The target is a CHC2 zinc finger from Nitrosomonadaceae: MNATMRLLQDIKAYLSPRDFYRIELPTMASPRGDDWVNGGLCPFHADRHPGSYYVNLKTGAFCCFSCDANGGDIVSFLQLRDGLSFREALRKLADEWGV

The starting design is a 93-residue minibinder: SLKKKIKIAEKLAKKFKKKHPDASVKVEVPEGKDLQIRIFADLKDYNKIVKGAKKLIKKAKKYKELEDASIKVASNDGNVFINLSFKVSDPDN

Here is the predicted structure of the unmutated complex.
């Protein structure tokens, strides 16, 4: 297992998608007992009406039904939102959450 | 009325959830938009979930309160996302 895959493993063990999205999606309301929840305003387009953007607080997956932005985890979220490579997204997560 | 249309959509979504308990199903009426049924499922169930969504549309056609649906299917590594959009019409208009 190379260093990159070790870092990914550590991030996924340490940082829950719920905690990540609570900070990174400031318009997300407090979720109620479901994996998929409304994520508030979509960060991937000029969204003015919450209702099309969803995140999975267990897996980190996300989908916007308006602009079609989607991904499978919080690493993918950072790659798409910030225009980062996979390695850059991992480094940002490690740096910002102390992994 | 819109309340009646929402009740029908919630009944259809409830039946879908009962048949597909691992899926997440949401009924939404975004401001200024048609009625939506949104389905989230594991990619392993893609064929079953898409087939189920098409059956849901067929059942919905039995209700005059719901016009023809549009379906949009997306997937990524691990997930299936389905949006069913129903044009709402007032049969008295």
């Amino acid at each position: 297992m190379n260093a990159t895959m070790r870092l990914l493993q550590d991030i996924k063990a340490y940082l829950s998608p719920r905690d990540f999205y609570r900070i990174e999606l400031p318009t997300m309301a407090s979720p109620r007992g479901d994996d998929w929840v409304n994520g508030g305003l979509c960060p991937f387009h000029a969204d003015r009406h919450p209702g099309s953007y969803y995140v999975n607080l267990k897996t980190g997956a996300f989908c916007c039904f308006s602009c079609d932005a989607n991904g499978g985890d919080i690493v993918s979220f950072l790659q798409l939102r910030d225009g980062l490579s996979f390695r850059e997204a991992l480094r940002k997560l490690a740096d910002e959450w102390g992994v | 009325s819109l309340k009646k249309k929402i009740k029908i959509a919630e009944k259809l979504a409830k039946k879908f959830k009962k048949k597909h308990p691992d899926a997440s199903v949401k009924v939404e009426v975004p401001e200024g938009k048609d009625l939506q049924i949104r389905i989230f499922a594991d990619l392993k169930d893609y064929n079953k979930i898409v087939k189920g969504a098409k059956k849901l549309i067929k059942k919905a056609k039995k209700y005059k309160e719901l016009e023809d649906a549009s379906i949009k299917v997306a997937s990524n590594d691990g997930n299936v996302f389905i949006n069913l959009s129903f044009k709402v019409s007032d049969p008295d208009n």

The site lies on the target's strands and adjoining loops. It offers three aromatic side chains, W36, Y54 and F65, along with A61, C63 and C64, and polar groups including D35, N38, D68 and N70. The binder meets it mainly with a four-stranded sheet. Nothing here is measured: every structure and every outcome is a computed prediction.

Each round mutates the baseline, the best design so far. Mutated positions are always the binder's.

## Round 1: position 79

The mutation is N to R at position 79, on the fourth strand, where asparagine only grazes the target's W36, A61, G71 and G72. If we can afford only variants that improve binding, does this one qualify?

It doesn't; predicted binding falls sharply, and the starting design stays. The variant cannot be placed reliably on the target. A long, charged side chain probably suits this uncharged patch poorly.

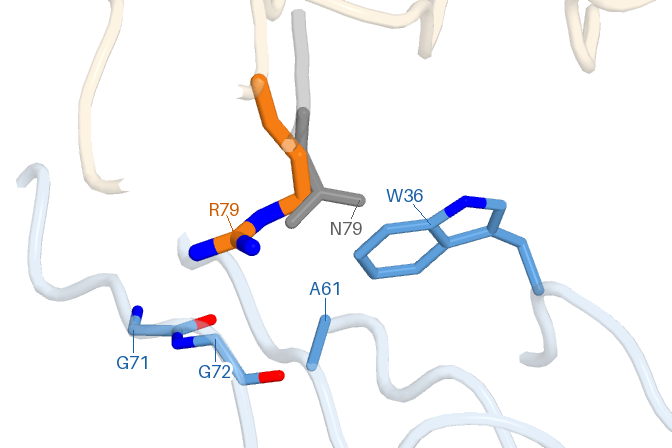
N to R at position 79 near the target's W36, A61, G71 and G72, with the old side chain gray, the new one orange and target residues blue. Here and below, any dashes link polar atoms that lie close in one sampled model; the text goes by what most predictions agree on, which may be fewer bonds.

## Round 2: positions 38, 74 and 79

Take R to L at position 38, A to M at position 74 and N to F at position 79. On the second strand, R38 lies against the target's Y54 and F65 and hydrogen-bonds to its G51 backbone. A74, on the third, has no lasting contact, and N79 very little. What is the predicted effect on binding?

Positive, and all three enter the baseline. L38 keeps both aromatic contacts without the hydrogen bond, M74 reaches the target's C63, F65 and D68, and F79 meets its A61. The binder's K72 gains a hydrogen bond to the F65 backbone, while its E28 loses one to Y54. Burying more nonpolar surface is a plausible reason, though no single mutation can claim the credit.

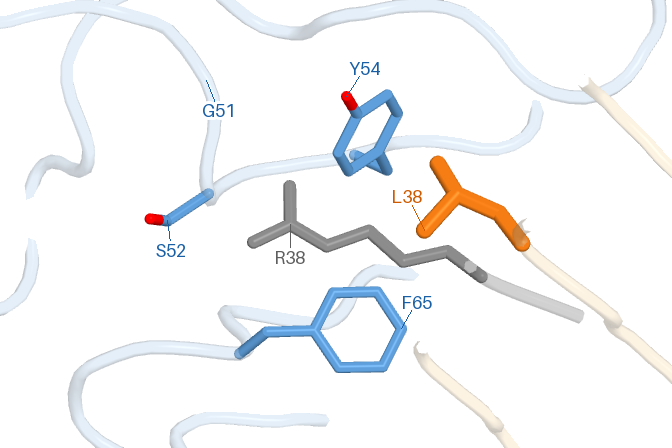
R to L at position 38, with the target's G51, S52, Y54 and F65.

## Round 3: positions 28 and 81

Next come E to D at position 28 and F to A at position 81. E28, on the first strand, now just brushes the target's Y54, while F81, on the fourth, touches its W36, C63, F65 and N70. What affinity change is expected?

An increase, so both are kept. D28 hydrogen-bonds to the target's N38 and Y54. A81 retains only F65, but the binder's F79 now reaches C63. The shorter acid may be better aligned, and removing one ring may let its neighbour settle in; the pair is not separated.

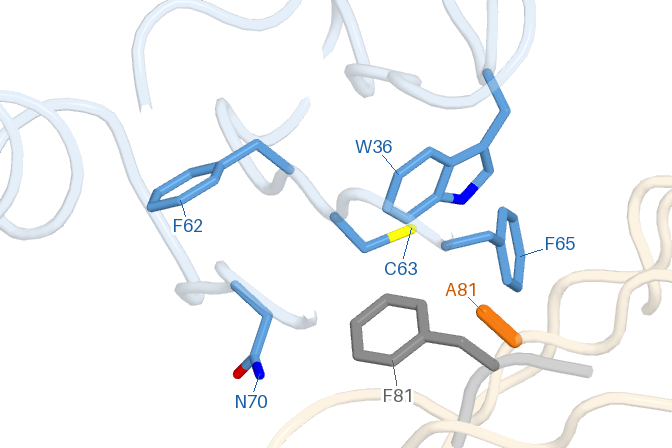
F to A at position 81, with the target's W36, C63, F65 and N70.

## Round 4: positions 79 and 81

Consider F to M at position 79 with A to L at position 81. F79 rests on the target's W36, A61 and C63, and A81 on its F65. Is this a predicted upgrade over the baseline?

No, it is a steep downgrade, and both are dropped. No dependable binding arrangement emerges. Both new residues are hydrophobic, so shape may be the trouble: a flat ring is lost at one position and bulk added at the other.

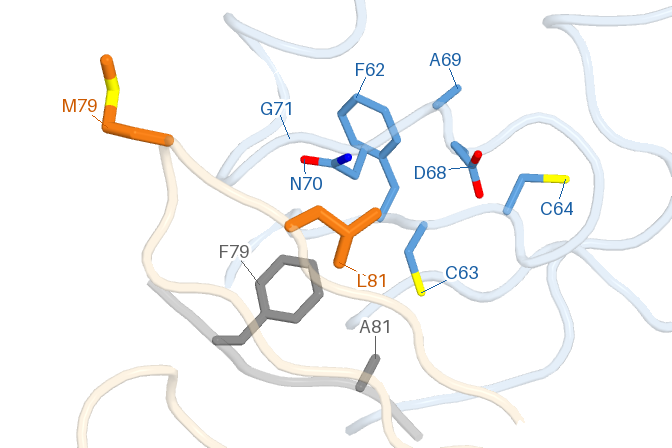
F to M at position 79 and A to L at position 81, laid onto the baseline's pose near the target's F62, C63, C64 and N70.

## Round 5: position 81

Now try A to Q at position 81 alone, replacing the methyl group that touches the target's F65. Good idea or bad idea for binding?

Bad idea; modelled binding drops a long way, and alanine stays. Q81 contacts the target's C63 and F65, but the binder's M74 loses C63 and its F79 loses both W36 and C63. The larger side chain seems to gain its contact by displacing its neighbours.

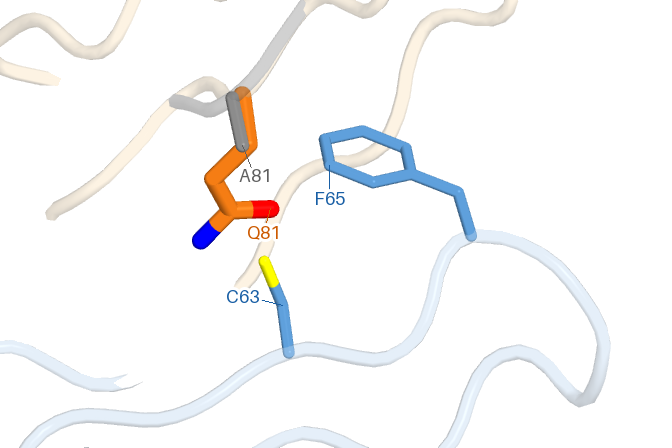
A to Q at position 81, with the target's C63 and F65.

## Round 6: positions 40 and 79

Here we have F to R at position 40 and F to Y at position 79. F40, on the second strand, touches the target's W36, Y54 and F65, and F79 its W36, A61 and C63. Is affinity expected to rise?

No; a large decrease is expected, and neither is kept. The prediction finds no convincing complex. Burying a charge among aromatic rings is probably costly, and the added hydroxyl may also fit badly. Either could be responsible.

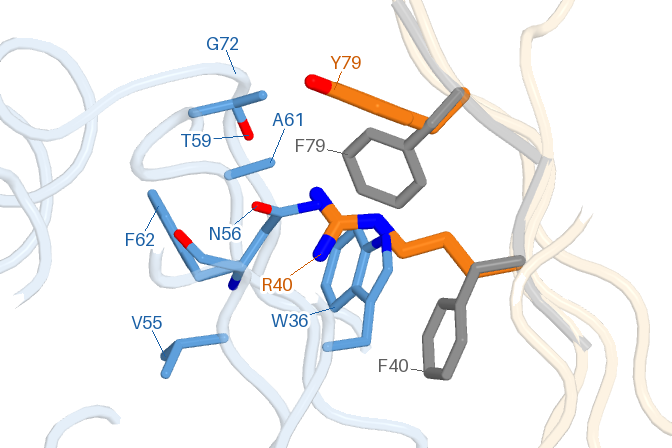
F to R at position 40 and F to Y at position 79, laid onto the baseline's pose near the target's W36, N56, A61 and F62.

## Round 7: positions 30 and 82

The mutations are P to N at position 30 and I to F at position 82. P30 sits in a loop against the target's G51, and I82, on the fourth strand, hardly reaches its F65. Does this pair earn a place by improving binding?

It doesn't; predicted binding goes down, and the baseline stands. Both positions keep much the same contacts, and the binder's S24 gains one with the target's W36, so contacts do not explain the loss. Removing proline may loosen the loop.

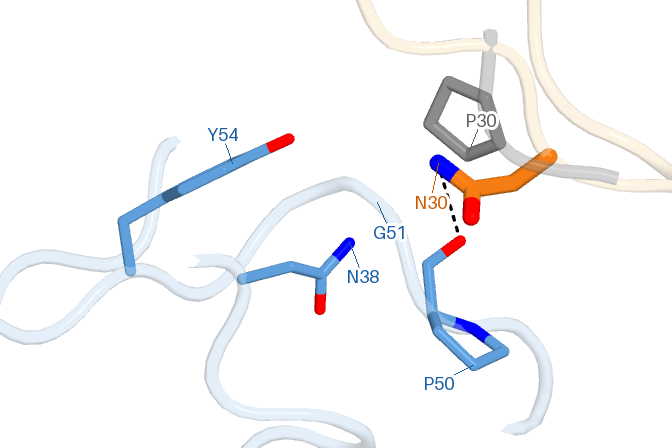
P to N at position 30, with the target's N38, P50, G51 and Y54.

## Round 8: positions 28, 74 and 76

Take D to S at position 28, M to A at position 74 and N to Q at position 76. D28 hydrogen-bonds to the target's N38 and Y54, M74 spans its C63, C64, F65 and D68, and N76, in a loop, hydrogen-bonds to its N70. What is the computed effect on binding?

Strongly negative, so all are discarded. S28 loses both hydrogen bonds, and A74 only skims C63. Q76 keeps its bond and adds contact with N70 and G71, which apparently cannot make up for two shortened side chains.

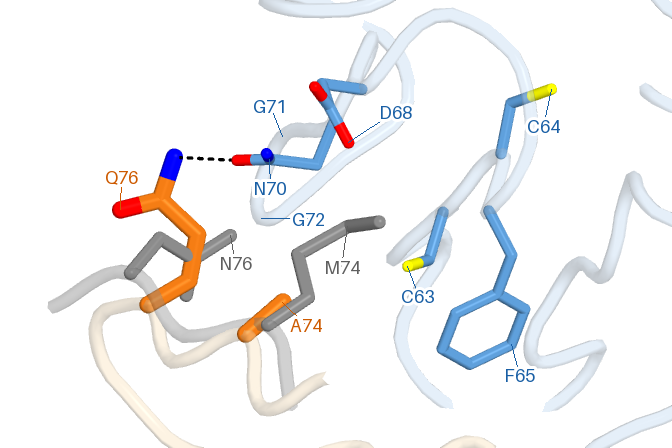
M to A at position 74 and N to Q at position 76, with the target's C63, C64, F65, D68 and N70.

## Round 9: position 83

Consider N to R at position 83, where the fourth strand meets the target's F65. What change in affinity should we expect?

A predicted increase, and R83 joins the baseline. Its partner is still F65, so the contacts offer no clear explanation. Arginine's long chain and flat, charged tip may cover an aromatic ring better than asparagine does.

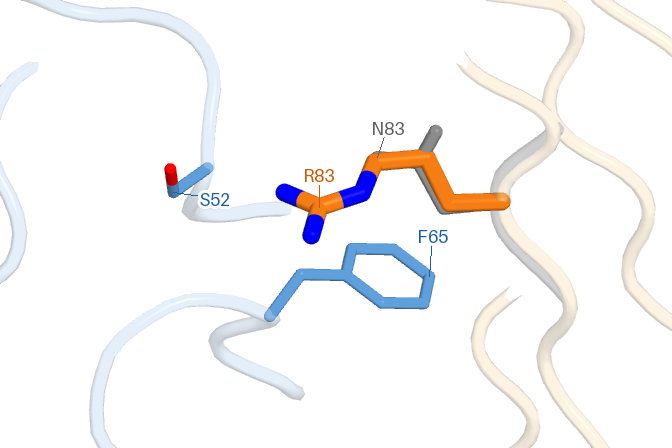
N to R at position 83, with the target's S52 and F65.

## Round 10: positions 26, 30 and 74

Now combine K to R at position 26, P to L at position 30 and M to K at position 74. K26, on the first strand, forms a salt bridge with the target's D35; P30 touches its G51, and M74 its C63 to F65 stretch and D68. Is this an upgrade?

No, it is a predicted downgrade, and none carries forward. R26 trades its salt bridge for a hydrogen bond to the target's W36 backbone, and L30 adds P50. K74 loses C64 and pairs with D68, while the binder's K72 loses that same salt bridge and its D28 lets go of N38. The new lysine may simply take over an existing partner.

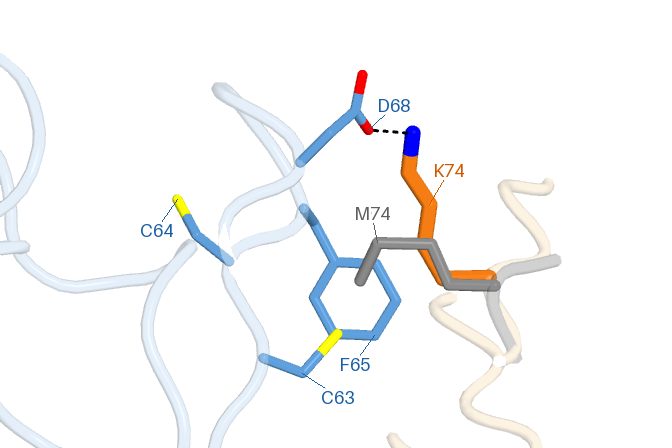
M to K at position 74, with the target's C63, C64, F65 and D68.

## Round 11: position 26

What about K to I at position 26, replacing the lysine paired with the target's D35: good idea or bad?

Neither, really. Predicted binding holds steady, and the baseline keeps lysine. I26 leans on the target's W36, and that nonpolar contact seems worth about as much as the lost salt bridge.

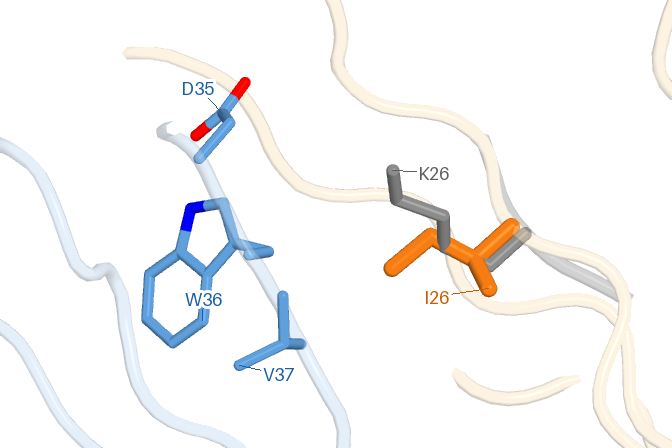
K to I at position 26, with the target's D35, W36 and V37.

## Round 12: positions 26 and 31

Pair K to R at position 26 with E to Y at position 31. K26 has its salt bridge to the target's D35, and E31, in a loop, scarcely meets its H49. Should affinity increase?

No; essentially no change is expected, and the baseline remains. R26 again hydrogen-bonds to the target's W36 backbone, and Y31 settles against H49. These contacts may be too peripheral to give a net gain.

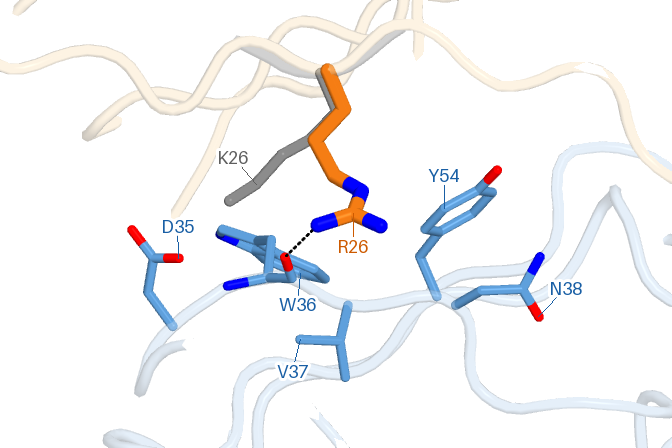
K to R at position 26, with the target's D35, W36 and N38.

## Round 13: positions 26, 33 and 43

Take K to I at position 26, K to R at position 33 and L to I at position 43. K26 pairs with the target's D35. Of the two loop residues, K33 touches the target's H49 and hydrogen-bonds to its S52, while L43 makes no consistent contact. With only improvements worth paying for, does this qualify?

It qualifies; predicted binding goes up, and all three are adopted. I26 rests on the target's W36, but neither R33 nor I43 holds a contact, leaving the gain unexplained. Since I26 alone is neutral, the loop mutations or the combination probably matter.

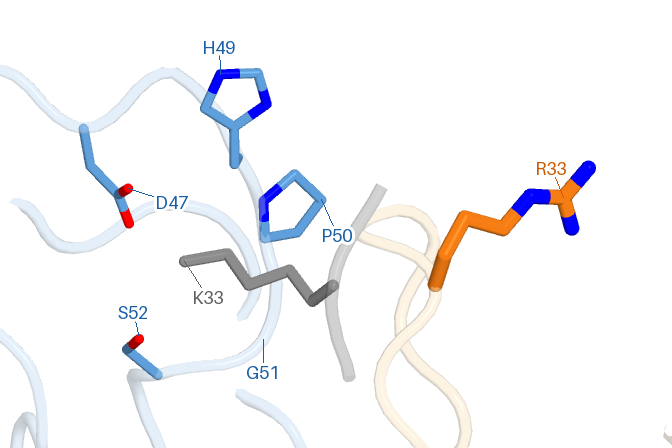
K to R at position 33, with the target's D47, H49 and S52.

## Round 14: position 82

The mutation is I to V at position 82, which has only glancing contact with the target's F65. What is the predicted effect?

Neutral, and isoleucine stays. V82 is just as marginal to the interface. Both residues suit a strand, so one carbon fewer probably changes little.

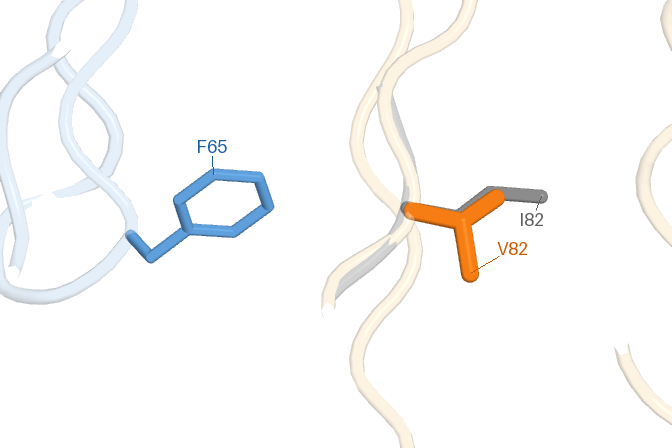
I to V at position 82, with the target's F65.

## Round 15: positions 72 and 83

Consider K to L at position 72 and R to E at position 83. K72, on the third strand, lies against the target's F65, hydrogen-bonds to its backbone and forms a salt bridge with D68. R83 also touches F65. What affinity change is expected?

A decrease, so both are rejected. L72 and E83 still touch F65, but the lysine's polar links vanish, as do hydrogen bonds from the binder's Q36 to the target's G51 backbone and Y54. Removing two positive charges and adding a negative one probably suits the region around D68 poorly.

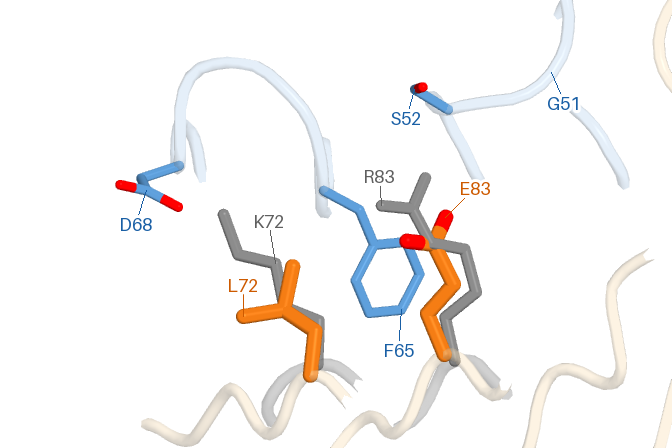
K to L at position 72 and R to E at position 83, with the target's S52, F65 and D68.

## Round 16: positions 24, 38 and 83

Try S to H at position 24, L to Y at position 38 and R to F at position 83. S24, on the first strand, grazes the target's D35 and W36; L38 touches its Y54 and F65, and R83 its F65. Are three new rings an upgrade?

No, they are a large predicted downgrade, and the baseline holds. H24 contacts D35 and W36, hydrogen-bonding to the latter's backbone. Y38 adds a bond to the G51 backbone, and F83 stays on F65. Yet the binder's Q36 loses its bonds to G51 and Y54, and its D28 loses N38. The extra bulk may disrupt this polar network.

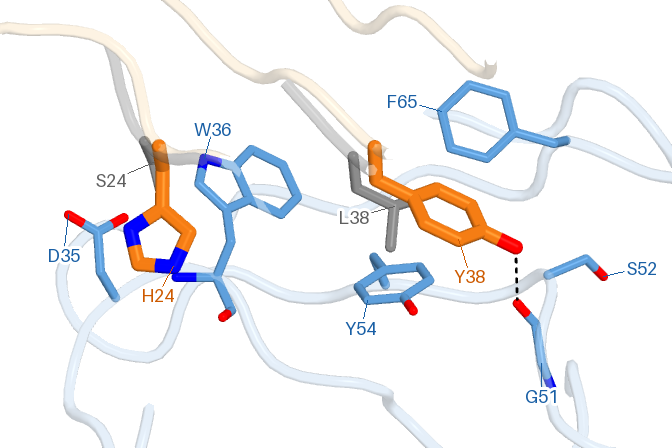
S to H at position 24 and L to Y at position 38, with the target's D35, W36, G51, Y54 and F65.

## What the target wants

The best design, from round 13, carries the mutations of rounds 2, 3, 9 and 13 and is predicted to bind far better than the start, with a confidently modelled interface: SLKKKIKIAEKLAKKFKKKHPDASVIVDVPEGRDLQILIFADIKDYNKIVKGAKKLIKKAKKYKELEDASIKVMSNDGFVAIRLSFKVSDPDN

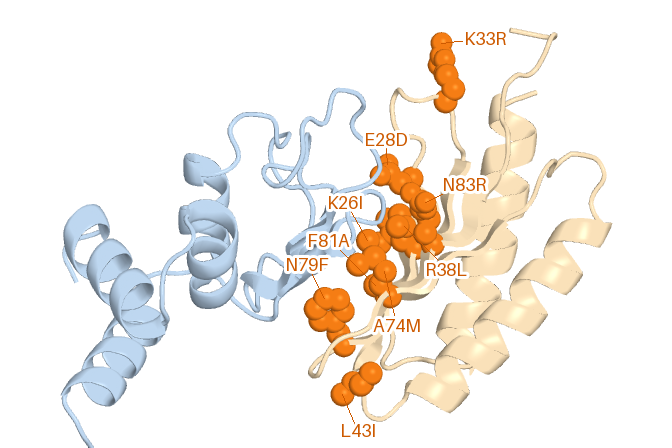
The final complex, with the target pale blue, the binder pale orange and side chains that differ from the start as orange spheres.

The predictions favor a nonpolar centre on the binder: L38 and F40 against the target's aromatic rings, M74 over its C64, F65 and D68, and F79 against its W36, A61 and C63. A small residue, alanine, at position 81 appears to leave these neighbours room.

Around that centre, they favor polar side chains that reach specific target partners: D28 to N38 and Y54, Q36 to G51 and Y54, K72 to D68 and the F65 backbone, and N76 to N70. Arginine beats asparagine at position 83, while position 26 accepts lysine or isoleucine, and position 82 isoleucine or valine.

The clearest things to avoid are arginine at position 79 and glutamine at position 81. With less certainty, because the mutations come in groups, the predictions also disfavor charge at position 40, shortening or charging M74, replacing P30, removing the positive charges at 72 and 83, and adding bulk that costs existing hydrogen bonds.